Side-chain replacements in an antibody Fv modelled against a DUF2202 protein

An arginine stood out among the acidic and hydrophobic residues of a largely helical site on the target, a DUF2202 domain-containing protein from Gammaproteobacteria. All structures and effects on binding were computed rather than measured, each effect being judged from the predicted interface.

Target sequence: MLVTGVPECCEVAWRAWHMDALYVGAFIEEVDMHDIEVAIDITSHEDIISVYEELLKGSRNHLRSFVSKIEAEGVVYKAQYLTQEEVDAIVDTSMERGSI

Starting Fv: VH: QVQLVQSGAEVKKPGASVKVSCKASGYTINSYPLHWVRQAPGQGLEWMGYINPEGIYTNYHQNFKDRVTMTRDTSISTAYMELSRLRSDDTAVYYCARDLEPNSPPSAQDPWGQGTTVTVSS VL: DIVMSQSPSSLSASVGDRVTITCKSSQSLQSLMSYLNELAWYQQKPGKSPKLLIYWGSKLQSGVPDRFSGSGSGTDFTLTISSLQPEDFATYYCQQFRGSPTFGQGTKLEIK

The two are predicted to dock like this:
């Protein structure tokens, strides 16, 4: 036993659970961004659209963070809901700051 | 290599139905959305709808919603488009076309089937 | 439906010419989430099915010669053939896929 006291079976289960949670987080962001864009397309109120655009910025940053953590494990992230081209266009760009 | 091969030409009378098949090879048919597009003689392209990779969800253009059914049989790698209550203005070449991306609807389409000519005349 | 208007309806050009075809949409095709333009270009030869050339506004499909290029953003898009070849005789269609897909009416390119 190493200092951990955690059996090898538990370490494998923890890593699998961790990766599943990251994939779930990334999936949620992909769906949420699509839903927000649909909502923008059906509203004419510019102030509401502006709020949705800020939510989209936040969701893009969250997706970048989830994907970065997934790929740190040596895996290439495959889009779960959006097209791969859309995901790549988002995650291949830098984190966005607050009000621009 | 990815290929879509469609069933042969059909001649139908008004009021009948037609069912066009599209056999996929080189990929797993339940991995990508499949679109149906038609082209009347001398005219442009008209999108009819798609069926999602799982084969449960369909999205039909409003012009066809009450007359079209899109299905597939994954055991023989074949998709189907059935158009009922045919009219003379349904005379067209009907194409199946695979979406570029496995997840989201809709995007661009590649490849396309060779087309199936459906002629509706009395 | 989003209306796609192509210009010109037809044109004649010589081998080696630079050719441009334009496409205008009734509303913006740029995604607010990814900033990609949801527009494609297809080539269709007589008696054949369409062939994808360009997608996401400017991305060249695999196997398509690099003399084809797409540009533009929002509502105004251009397909350019930098040096026309004899095999480029065809009808060209733009397509939007931001909403229910719709196609432009087509541009017939004839080689002189």
């Amino acid at each position: 036993m190493l200092v951990t006291g955690v059996p090898e079976c538990c370490e494998v289960a923890w890593r699998a659970w961790h990766m599943d949670a990251l994939y779930v987080g990334a999936f949620i962001e992909e769906v949420d961004m699509h839903d927000i864009e649909v909502a923008i397309d059906i509203t004419s109120h510019e102030d509401i659209i502006s709020v949705y655009e800020e939510l989209l910025k936040g969701s893009r940053n969250h997706l970048r963070s989830f994907v970065s953590k997934i790929e740190a494990e040596g895996v290439v992230y495959k889009a779960q809901y959006l097209t791969q081209e859309e995901v790549d266009a988002i995650v291949d760009t830098s984190m966005e700051r607050g009000s621009i | 290599q990815v290929q879509l091969v469609q069933s042969g030409a059909e001649v139908k009378k008004p009021g009948a139905s037609v069912k066009v098949s599209c056999k996929a090879s080189g990929y797993t048919i339940n991995s990508y959305p499949l679109h149906w597009v038609r082209q009347a003689p001398g005219q442009g392209l008209e999108w009819m709808g798609y069926i999602n990779p799982e084969g449960i969800y369909t999205n039909y253009h409003q012009n066809f919603k009450d007359r079209v059914t899109m299905t597939r049989d994954t055991s023989i790698s074949t998709a189907y488009m059935e158009l009922s209550r045919l009219r003379s203005d349904d005379t067209a070449v009907y194409y199946c076309a695979r979406d570029l991306e496995p997840n989201s609807p809709p995007s661009a389409q590649d490849p396309w089937g060779q087309g199936t000519t459906v002629t509706v005349s009395s | 439906d989003i209306v796609m208007s192509q210009s010109p309806s037809s044109l004649s050009a010589s081998v080696g010419d630079r050719v441009t075809i334009t496409c205008k949409s009734s509303q913006s095709l740029q995604s607010l989430m990814s900033y990609l333009n949801e527009l494609a270009w297809y080539q269709q030869k007589p008696g054949k099915s369409p062939k994808l050339l360009i997608y996401w506004g400017s991305k060249l499909q695999s196997g398509v010669p690099d003399r084809f290029s797409g540009s533009g953003s929002g509502t105004d898009f251009t397909l350019t053939i930098s040096s026309l070849q004899p095999e480029d005789f065809a009808t060209y269609y733009c397509q939007q896929f931001r909403g229910s897909p719709t196609f432009g009416q087509g541009t017939k390119l004839e080689i002189k």

Binder residues are labelled HC (heavy chain) or LC (light chain) and numbered sequentially along each chain; unlabelled residues belong to the target. The starting Fv was the first baseline, and each trial modified the best design then available.

Trial 1 was HC S104L + LC S34I + LC K59R. HC Ser104 had grazed Tyr81 and Leu82, LC Ser34 had rested against Glu86 and Ile90, and LC Lys59 had formed a salt bridge with Glu85. Of the two designs, the better predicted binder was the baseline, by far. The variant could not be placed reliably. Crowding at LC 34 was one possible cause, though the replacements were not separated.

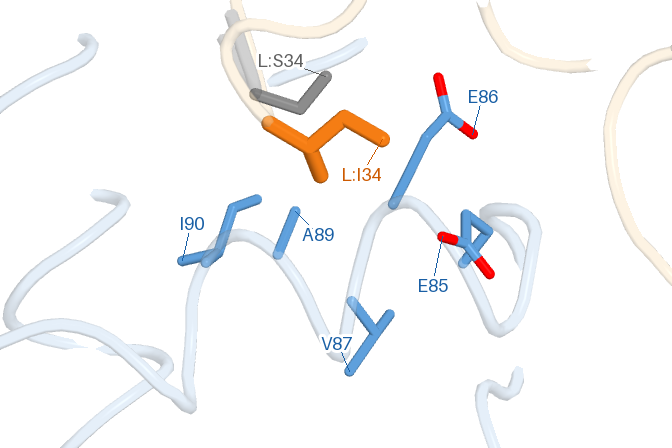
LC S34I overlaid on the earlier pose, with the old side chain gray, the new one orange and target residues, including Glu86 and Ile90, blue. Here and below, any dashes link polar atoms that lie close in one sampled model; only those that persist from model to model count as bonds in the text.

Trial 2 was HC P105R + LC L32Y. HC Pro105, in CDR-H3, had lacked stable contacts, while LC Leu32, in CDR-L1, had touched Ile40 and made backbone hydrogen bonds to Glu37 and Arg60. Relative to the baseline, the variant was predicted to bind better, and it was carried forward. HC Arg105 reached His34 and Leu82 and paired with Glu86. LC Tyr32 kept the old contacts and added packing against Glu37 and Glu53, while LC Met33 gained contacts with Glu37 and Leu56. Broader coverage by either loop may have contributed.

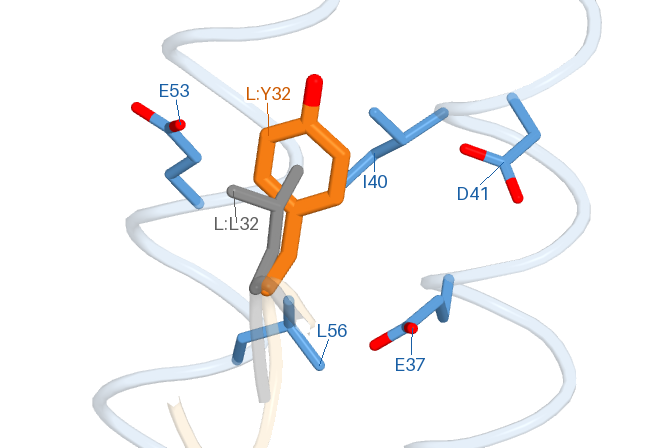
LC L32Y with target Glu37, Ile40 and Glu53.

Trial 3 was HC E101H + HC N103A + LC G99K. HC Glu101 had contacted Thr83 and Gln84, HC Asn103 had contacted Tyr81 and Leu82, and LC Gly99 had no consistent partner. The computed call was better binding, making this the baseline. HC His101 lay against Thr83, the other new residues made no lasting contact, and LC Tyr55 gained a hydrogen bond to Glu85. These contacts explained little, but a more positive binder plausibly suited the acidic surface.

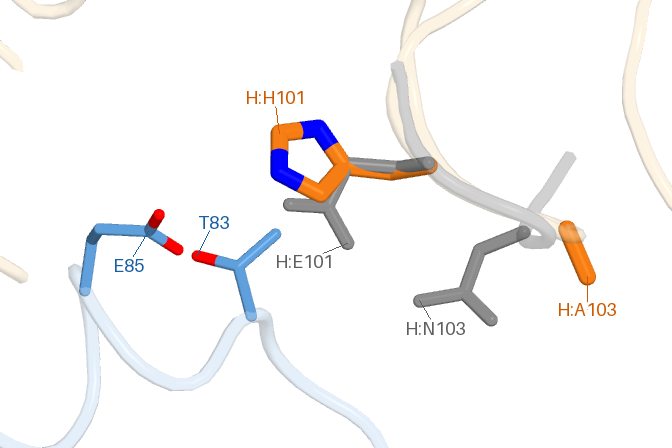
HC N103A + HC E101H near target Thr83 and Glu85, with the old binder overlaid on the new pose.

Trial 4 was HC R105G + LC Y55R + LC R98L. HC Arg105 had lain against His34 and Glu37, framework LC Tyr55 had bonded to Glu85, and LC Arg98, in CDR-L3, had formed salt bridges with Glu37 and Asp41. As modelled, the variant engaged the target less strongly than the baseline did. LC Arg55 paired with Glu85, but HC Gly105 and LC Leu98 scarcely reached the target. The lost packing and charge pairs probably outweighed the new bridge.

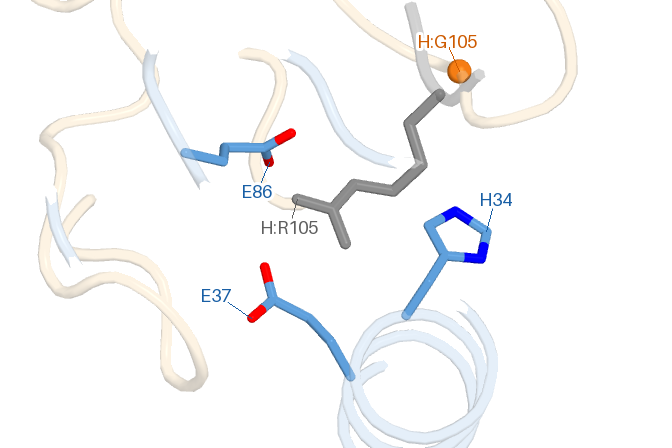
HC R105G with target His34, Glu37 and Glu86.

Trial 5 was HC P33Y + LC L39F + LC K59F. Among the old residues, only LC Lys59, in CDR-L2, had a steady partner, Glu85. Neither variant nor baseline was the better predicted binder, so the baseline stayed. LC Phe59 and LC Tyr55 packed against Glu85, and the other new rings found no partner. The salt bridge from LC 59 thus appeared dispensable.

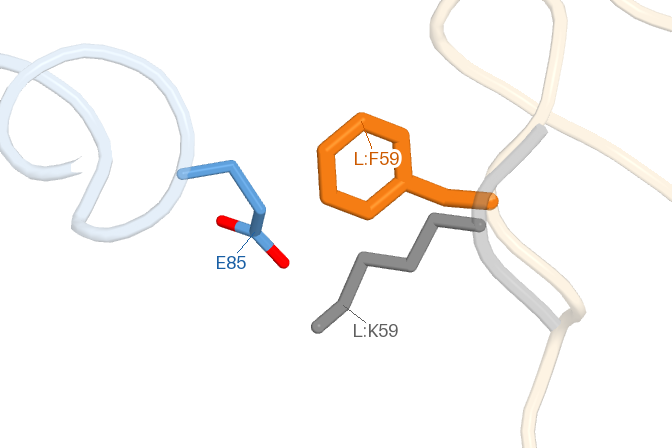
LC K59F with target Glu85.

Trial 6 was HC R105G + LC S31E + LC R98K. All the old residues had contacted Glu37, LC Ser31 through a hydrogen bond. Relative to the baseline, binding was predicted to be far worse. No dependable pose emerged. A carboxylate beside Glu37 would likely be repelled, particularly with both nearby arginines gone.

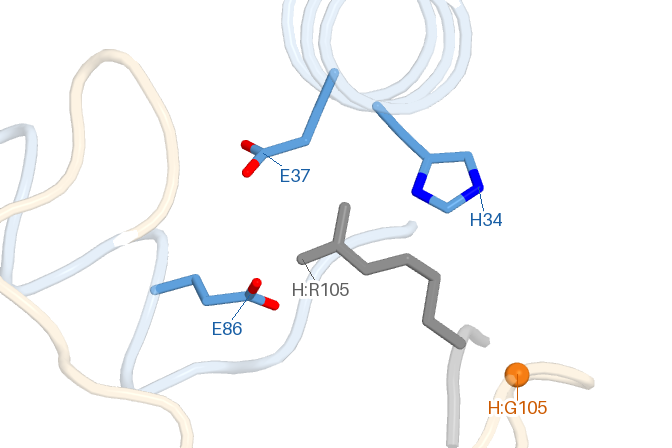
HC R105G overlaid on the earlier pose, with target His34, Glu37 and Glu86.

Trial 7 was LC Y35G + LC L36T. LC Tyr35 had packed against and hydrogen-bonded to Arg60, and LC Leu36 had covered Glu85, Glu86 and Ala89. The computed call was much weaker binding. LC Gly35 lost Arg60, and LC Thr36 only brushed its helix. Shortening both side chains apparently removed packing that new contacts elsewhere could not replace.

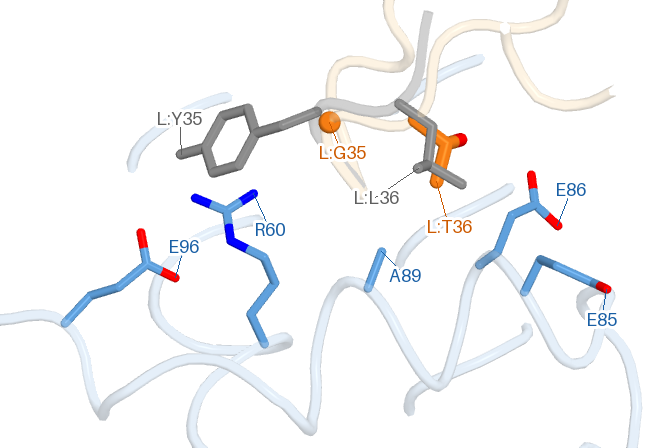
LC L36T + LC Y35G with target Arg60, Glu85, Glu86 and Ala89.

Trial 8 was LC L36Y + LC Y55N, replacing the same leucine and the tyrosine bonded to Glu85. The modelled variant engaged the target far less strongly than the baseline did. LC Tyr36 kept Glu85 and Ala89 but lost Glu86, LC Asn55 made no stable contact, and LC Ser34 lost Ile90. The larger ring may have displaced CDR-L1, and the missing hydrogen bond may also have mattered.

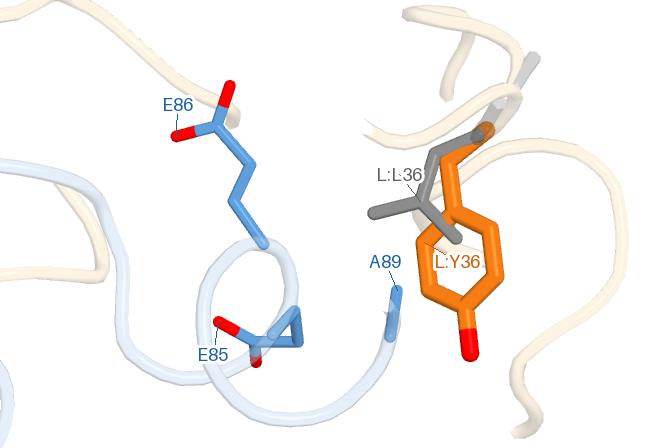
LC L36Y with target Glu85, Glu86 and Ala89.

Trial 9 was LC M33R + LC S34L. LC Met33 had nestled among target Met33, Glu37, Leu56 and Leu82, its backbone bonded to Glu37 and Arg60, while LC Ser34 had adjoined Glu86 and Ile90. Of the two designs, the baseline was much the better predicted binder. The variant's placement was uncertain. Charge in a mostly hydrophobic patch, or bulk in place of the serine, could have been responsible.

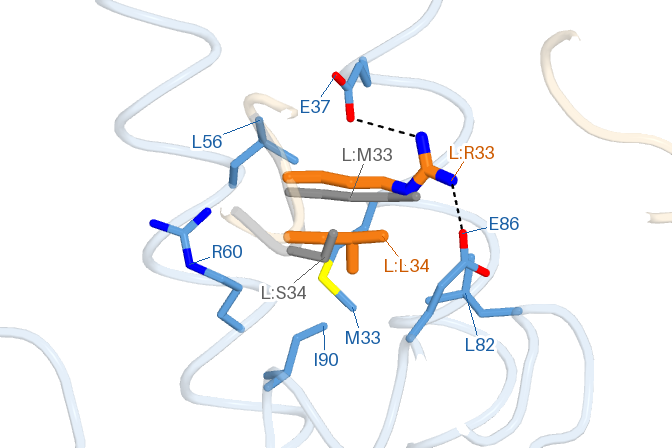
LC M33R + LC S34L with target Met33, Leu56, Leu82 and Ile90.

Trial 10 was LC S31H + LC Y32W. LC Ser31 had bonded to Glu37, and LC Tyr32 had spanned Glu37, Ile40, Ile49 and Glu53. Relative to the baseline, the variant was expected to bind far worse. It lacked a convincing pose, perhaps because enlarging adjacent residues disturbed the loop's hydrogen bonds to Glu37.

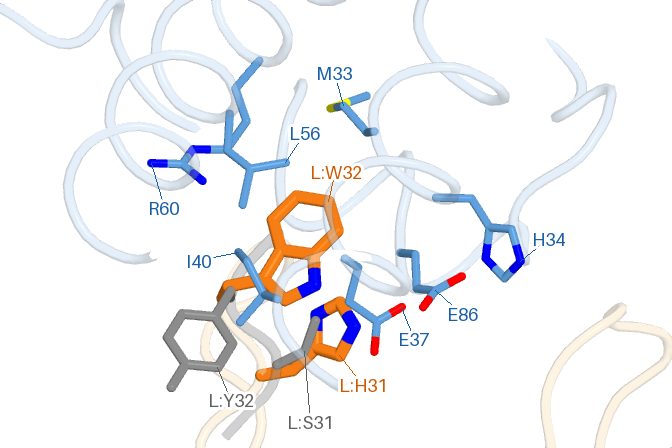
LC Y32W + LC S31H with target Glu37, Ile40 and Arg60.

Trial 11 was HC N52D + HC Q109L + LC S100G, at loop positions without persistent target contacts. The computed call was no appreciable difference, and the baseline was kept. The new residues also lacked partners, which probably explained the tolerance.

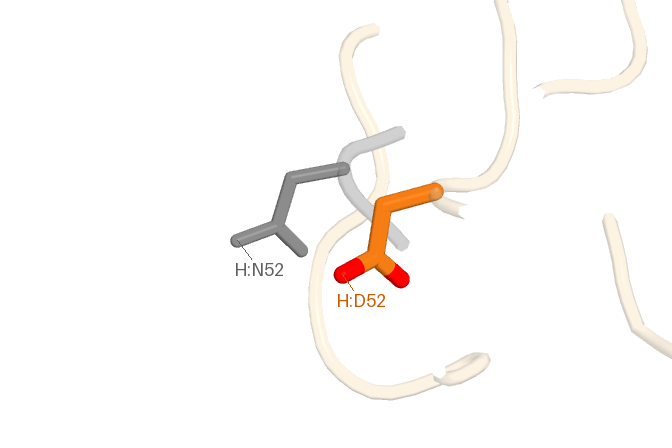
HC N52D, with no target residue near enough to be drawn.

Trial 12 was LC M33Y + LC Y35E + LC R98N. The old residues had respectively occupied the hydrophobic patch, held Arg60, and bridged Glu37 and Asp41. The variant was predicted to engage the target much less strongly than the baseline did. No trustworthy complex resulted. Although glutamate could in principle pair with Arg60, the added negative charge and altered packing probably suited the site poorly.

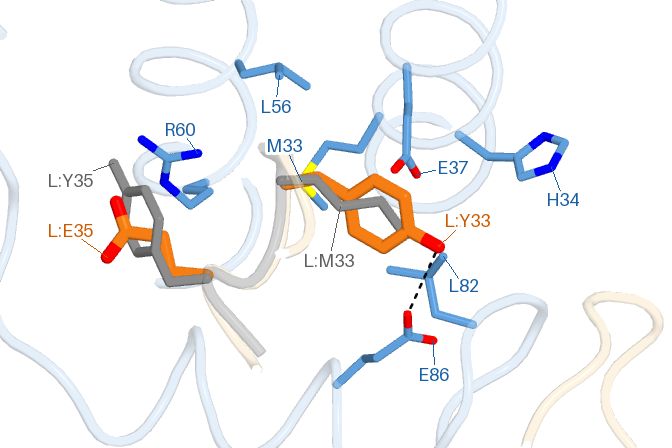
LC M33Y + LC Y35E with target Met33, Leu56, Arg60 and Leu82.

Trial 13 was LC S34N + LC L36N, at positions that had together covered Glu85, Glu86, Ala89 and Ile90. Between variant and baseline, the prediction heavily favored the baseline. The variant's binding mode was unresolved. Asparagine may have been too large at LC 34 or too polar at LC 36.

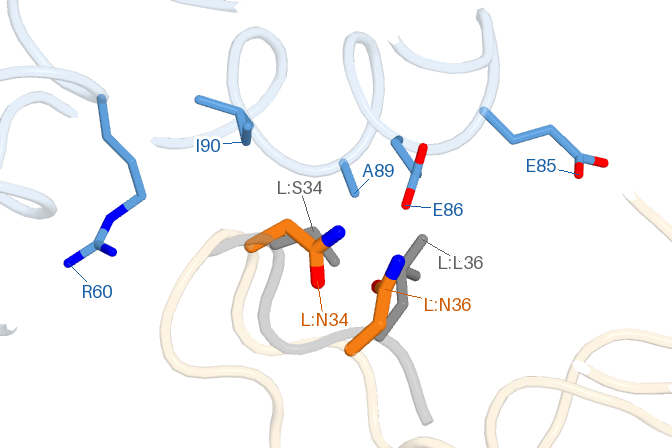
LC S34N + LC L36N with target Glu86, Ala89 and Ile90.

Trial 14 was LC S31R + LC R98K. Both old residues had bonded to Glu37, and LC Arg98 also to Asp41. Relative to the baseline, predicted binding was far worse. LC Arg31 touched Glu37 and paired with Glu86, but the serine's hydrogen bond was gone, and LC Lys98 only skimmed Asp41. Positive charge seemed unable to substitute for the original bonding geometry.

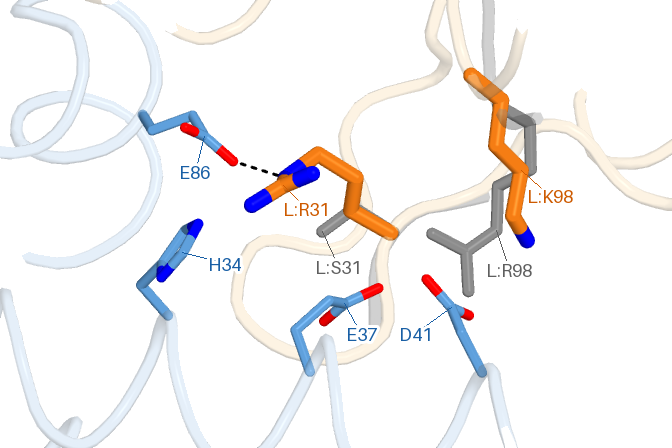
LC S31R + LC R98K with target Glu37, Asp41 and Glu86.

Trial 15 was LC L36R + LC K59H. Both old residues had touched Glu85, and the leucine also Glu86 and Ala89. The computed call was far worse binding. The variant had no reliable pose. Since LC 59 had tolerated phenylalanine, loss of the leucine was the likelier cause, despite the acids available to arginine.

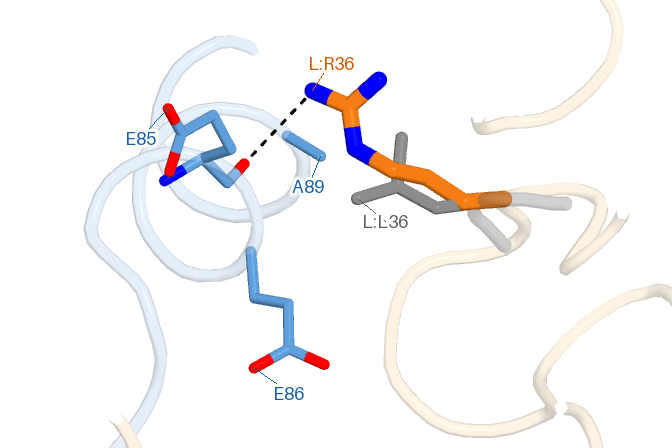
LC L36R with target Glu85, Glu86 and Ala89.

Trial 16 was HC R105D + LC K59H, replacing the arginine against His34 and Glu37 and the lysine paired with Glu85. The modelled variant engaged the target about as strongly as the baseline, which was retained. HC Asp105 touched and hydrogen-bonded to His34, and LC His59 rested on Glu85. This suggested that reaching His34 mattered more than positive charge at HC 105, and it further implicated LC L36R in trial 15.

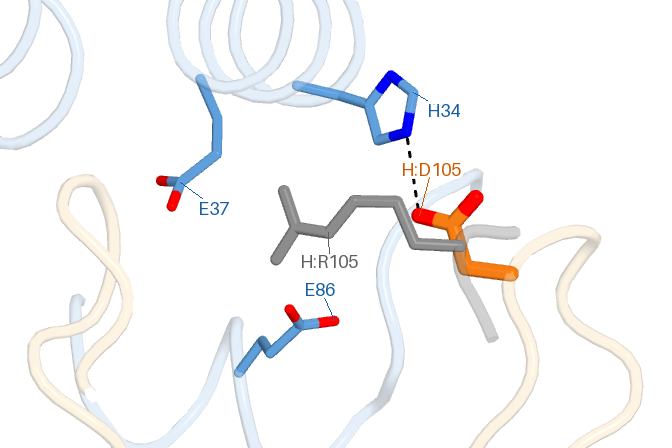
HC R105D with target His34, Glu37 and Glu86.

Trial 17 was HC P102N + LC E38R. HC Pro102 had no regular partner, and LC Glu38 had sat near the like-charged Glu37 and Glu86. Of the two designs, the better predicted binder was the variant, which became the baseline. LC Arg38 formed a salt bridge with Glu86, plausibly turning repulsion into attraction. HC Asn102 made no steady contact, but its neighbors gained contacts with Tyr81, Thr83 and Glu85, so an adjustment of CDR-H3 may also have helped.

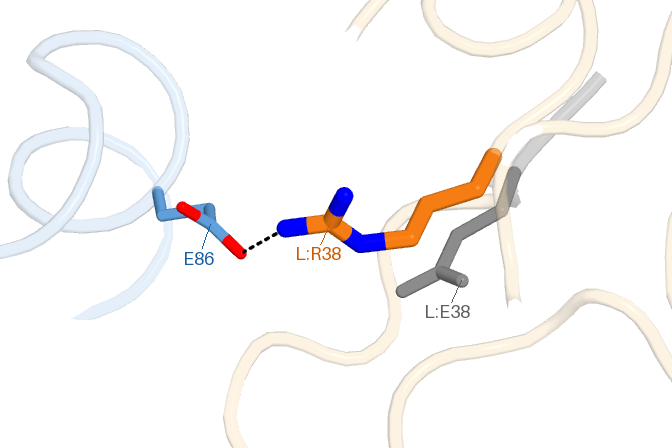
LC E38R with target Glu86.

Trial 18 was HC S104W + LC Y32W. HC Ser104 had hydrogen-bonded to the Tyr81 backbone, and LC Tyr32 had lain across Ile40, Ile49 and Glu53. Relative to the baseline, the variant was predicted to bind far worse. HC Trp104 touched Tyr81 without those bonds, LC Trp32 kept the tyrosine's contacts, and LC Met33 lost Leu56. Either bulky ring may have strained the fit.

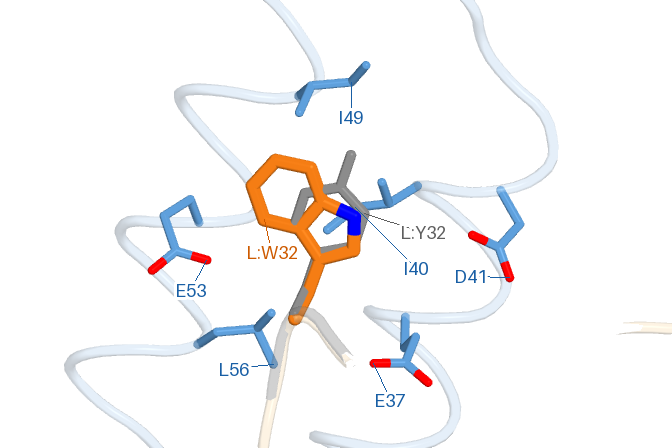
LC Y32W with target Ile40, Ile49, Glu53 and Leu56.

The best design overall came from trial 17 and was predicted to bind far better than the starting Fv, with a confidently modelled interface. It carried HC E101H + HC P102N + HC N103A + HC P105R + LC L32Y + LC E38R + LC G99K.

Final Fv: VH: QVQLVQSGAEVKKPGASVKVSCKASGYTINSYPLHWVRQAPGQGLEWMGYINPEGIYTNYHQNFKDRVTMTRDTSISTAYMELSRLRSDDTAVYYCARDLHNASRPSAQDPWGQGTTVTVSS VL: DIVMSQSPSSLSASVGDRVTITCKSSQSLQSYMSYLNRLAWYQQKPGKSPKLLIYWGSKLQSGVPDRFSGSGSGTDFTLTISSLQPEDFATYYCQQFRKSPTFGQGTKLEIK

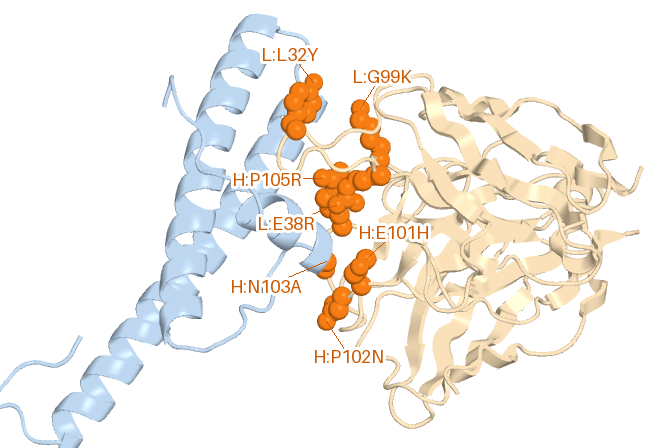
The final complex, with the target pale blue, the binder pale orange and side chains differing from the start as orange spheres.

The predictions favored an interface centered on CDR-L1, although replacements always came in groups and individual preferences remained inferences. The preferred loop had small serines at LC 31 and LC 34, tyrosine at LC 32 over Ile40, and flexible, nonpolar methionine at LC 33 against Leu56 and Leu82. Tyrosine at LC 35 held Arg60, and leucine at LC 36 covered Ala89. Around this core, the models favored arginines at LC 38 and LC 98 facing Glu86 and Asp41, tyrosine at LC 55 and histidine at HC 101 bonded to Glu85, serine at HC 104 beside Tyr81, and a side chain reaching His34 from HC 105. LC 59 was permissive. The predictions argued against acids facing Glu37 or Glu86 from LC 31 or LC 38, shortening LC Arg98, enlarging HC Ser104, and adding further bulk or charge to LC 31 through LC 36 or trimming their packing side chains.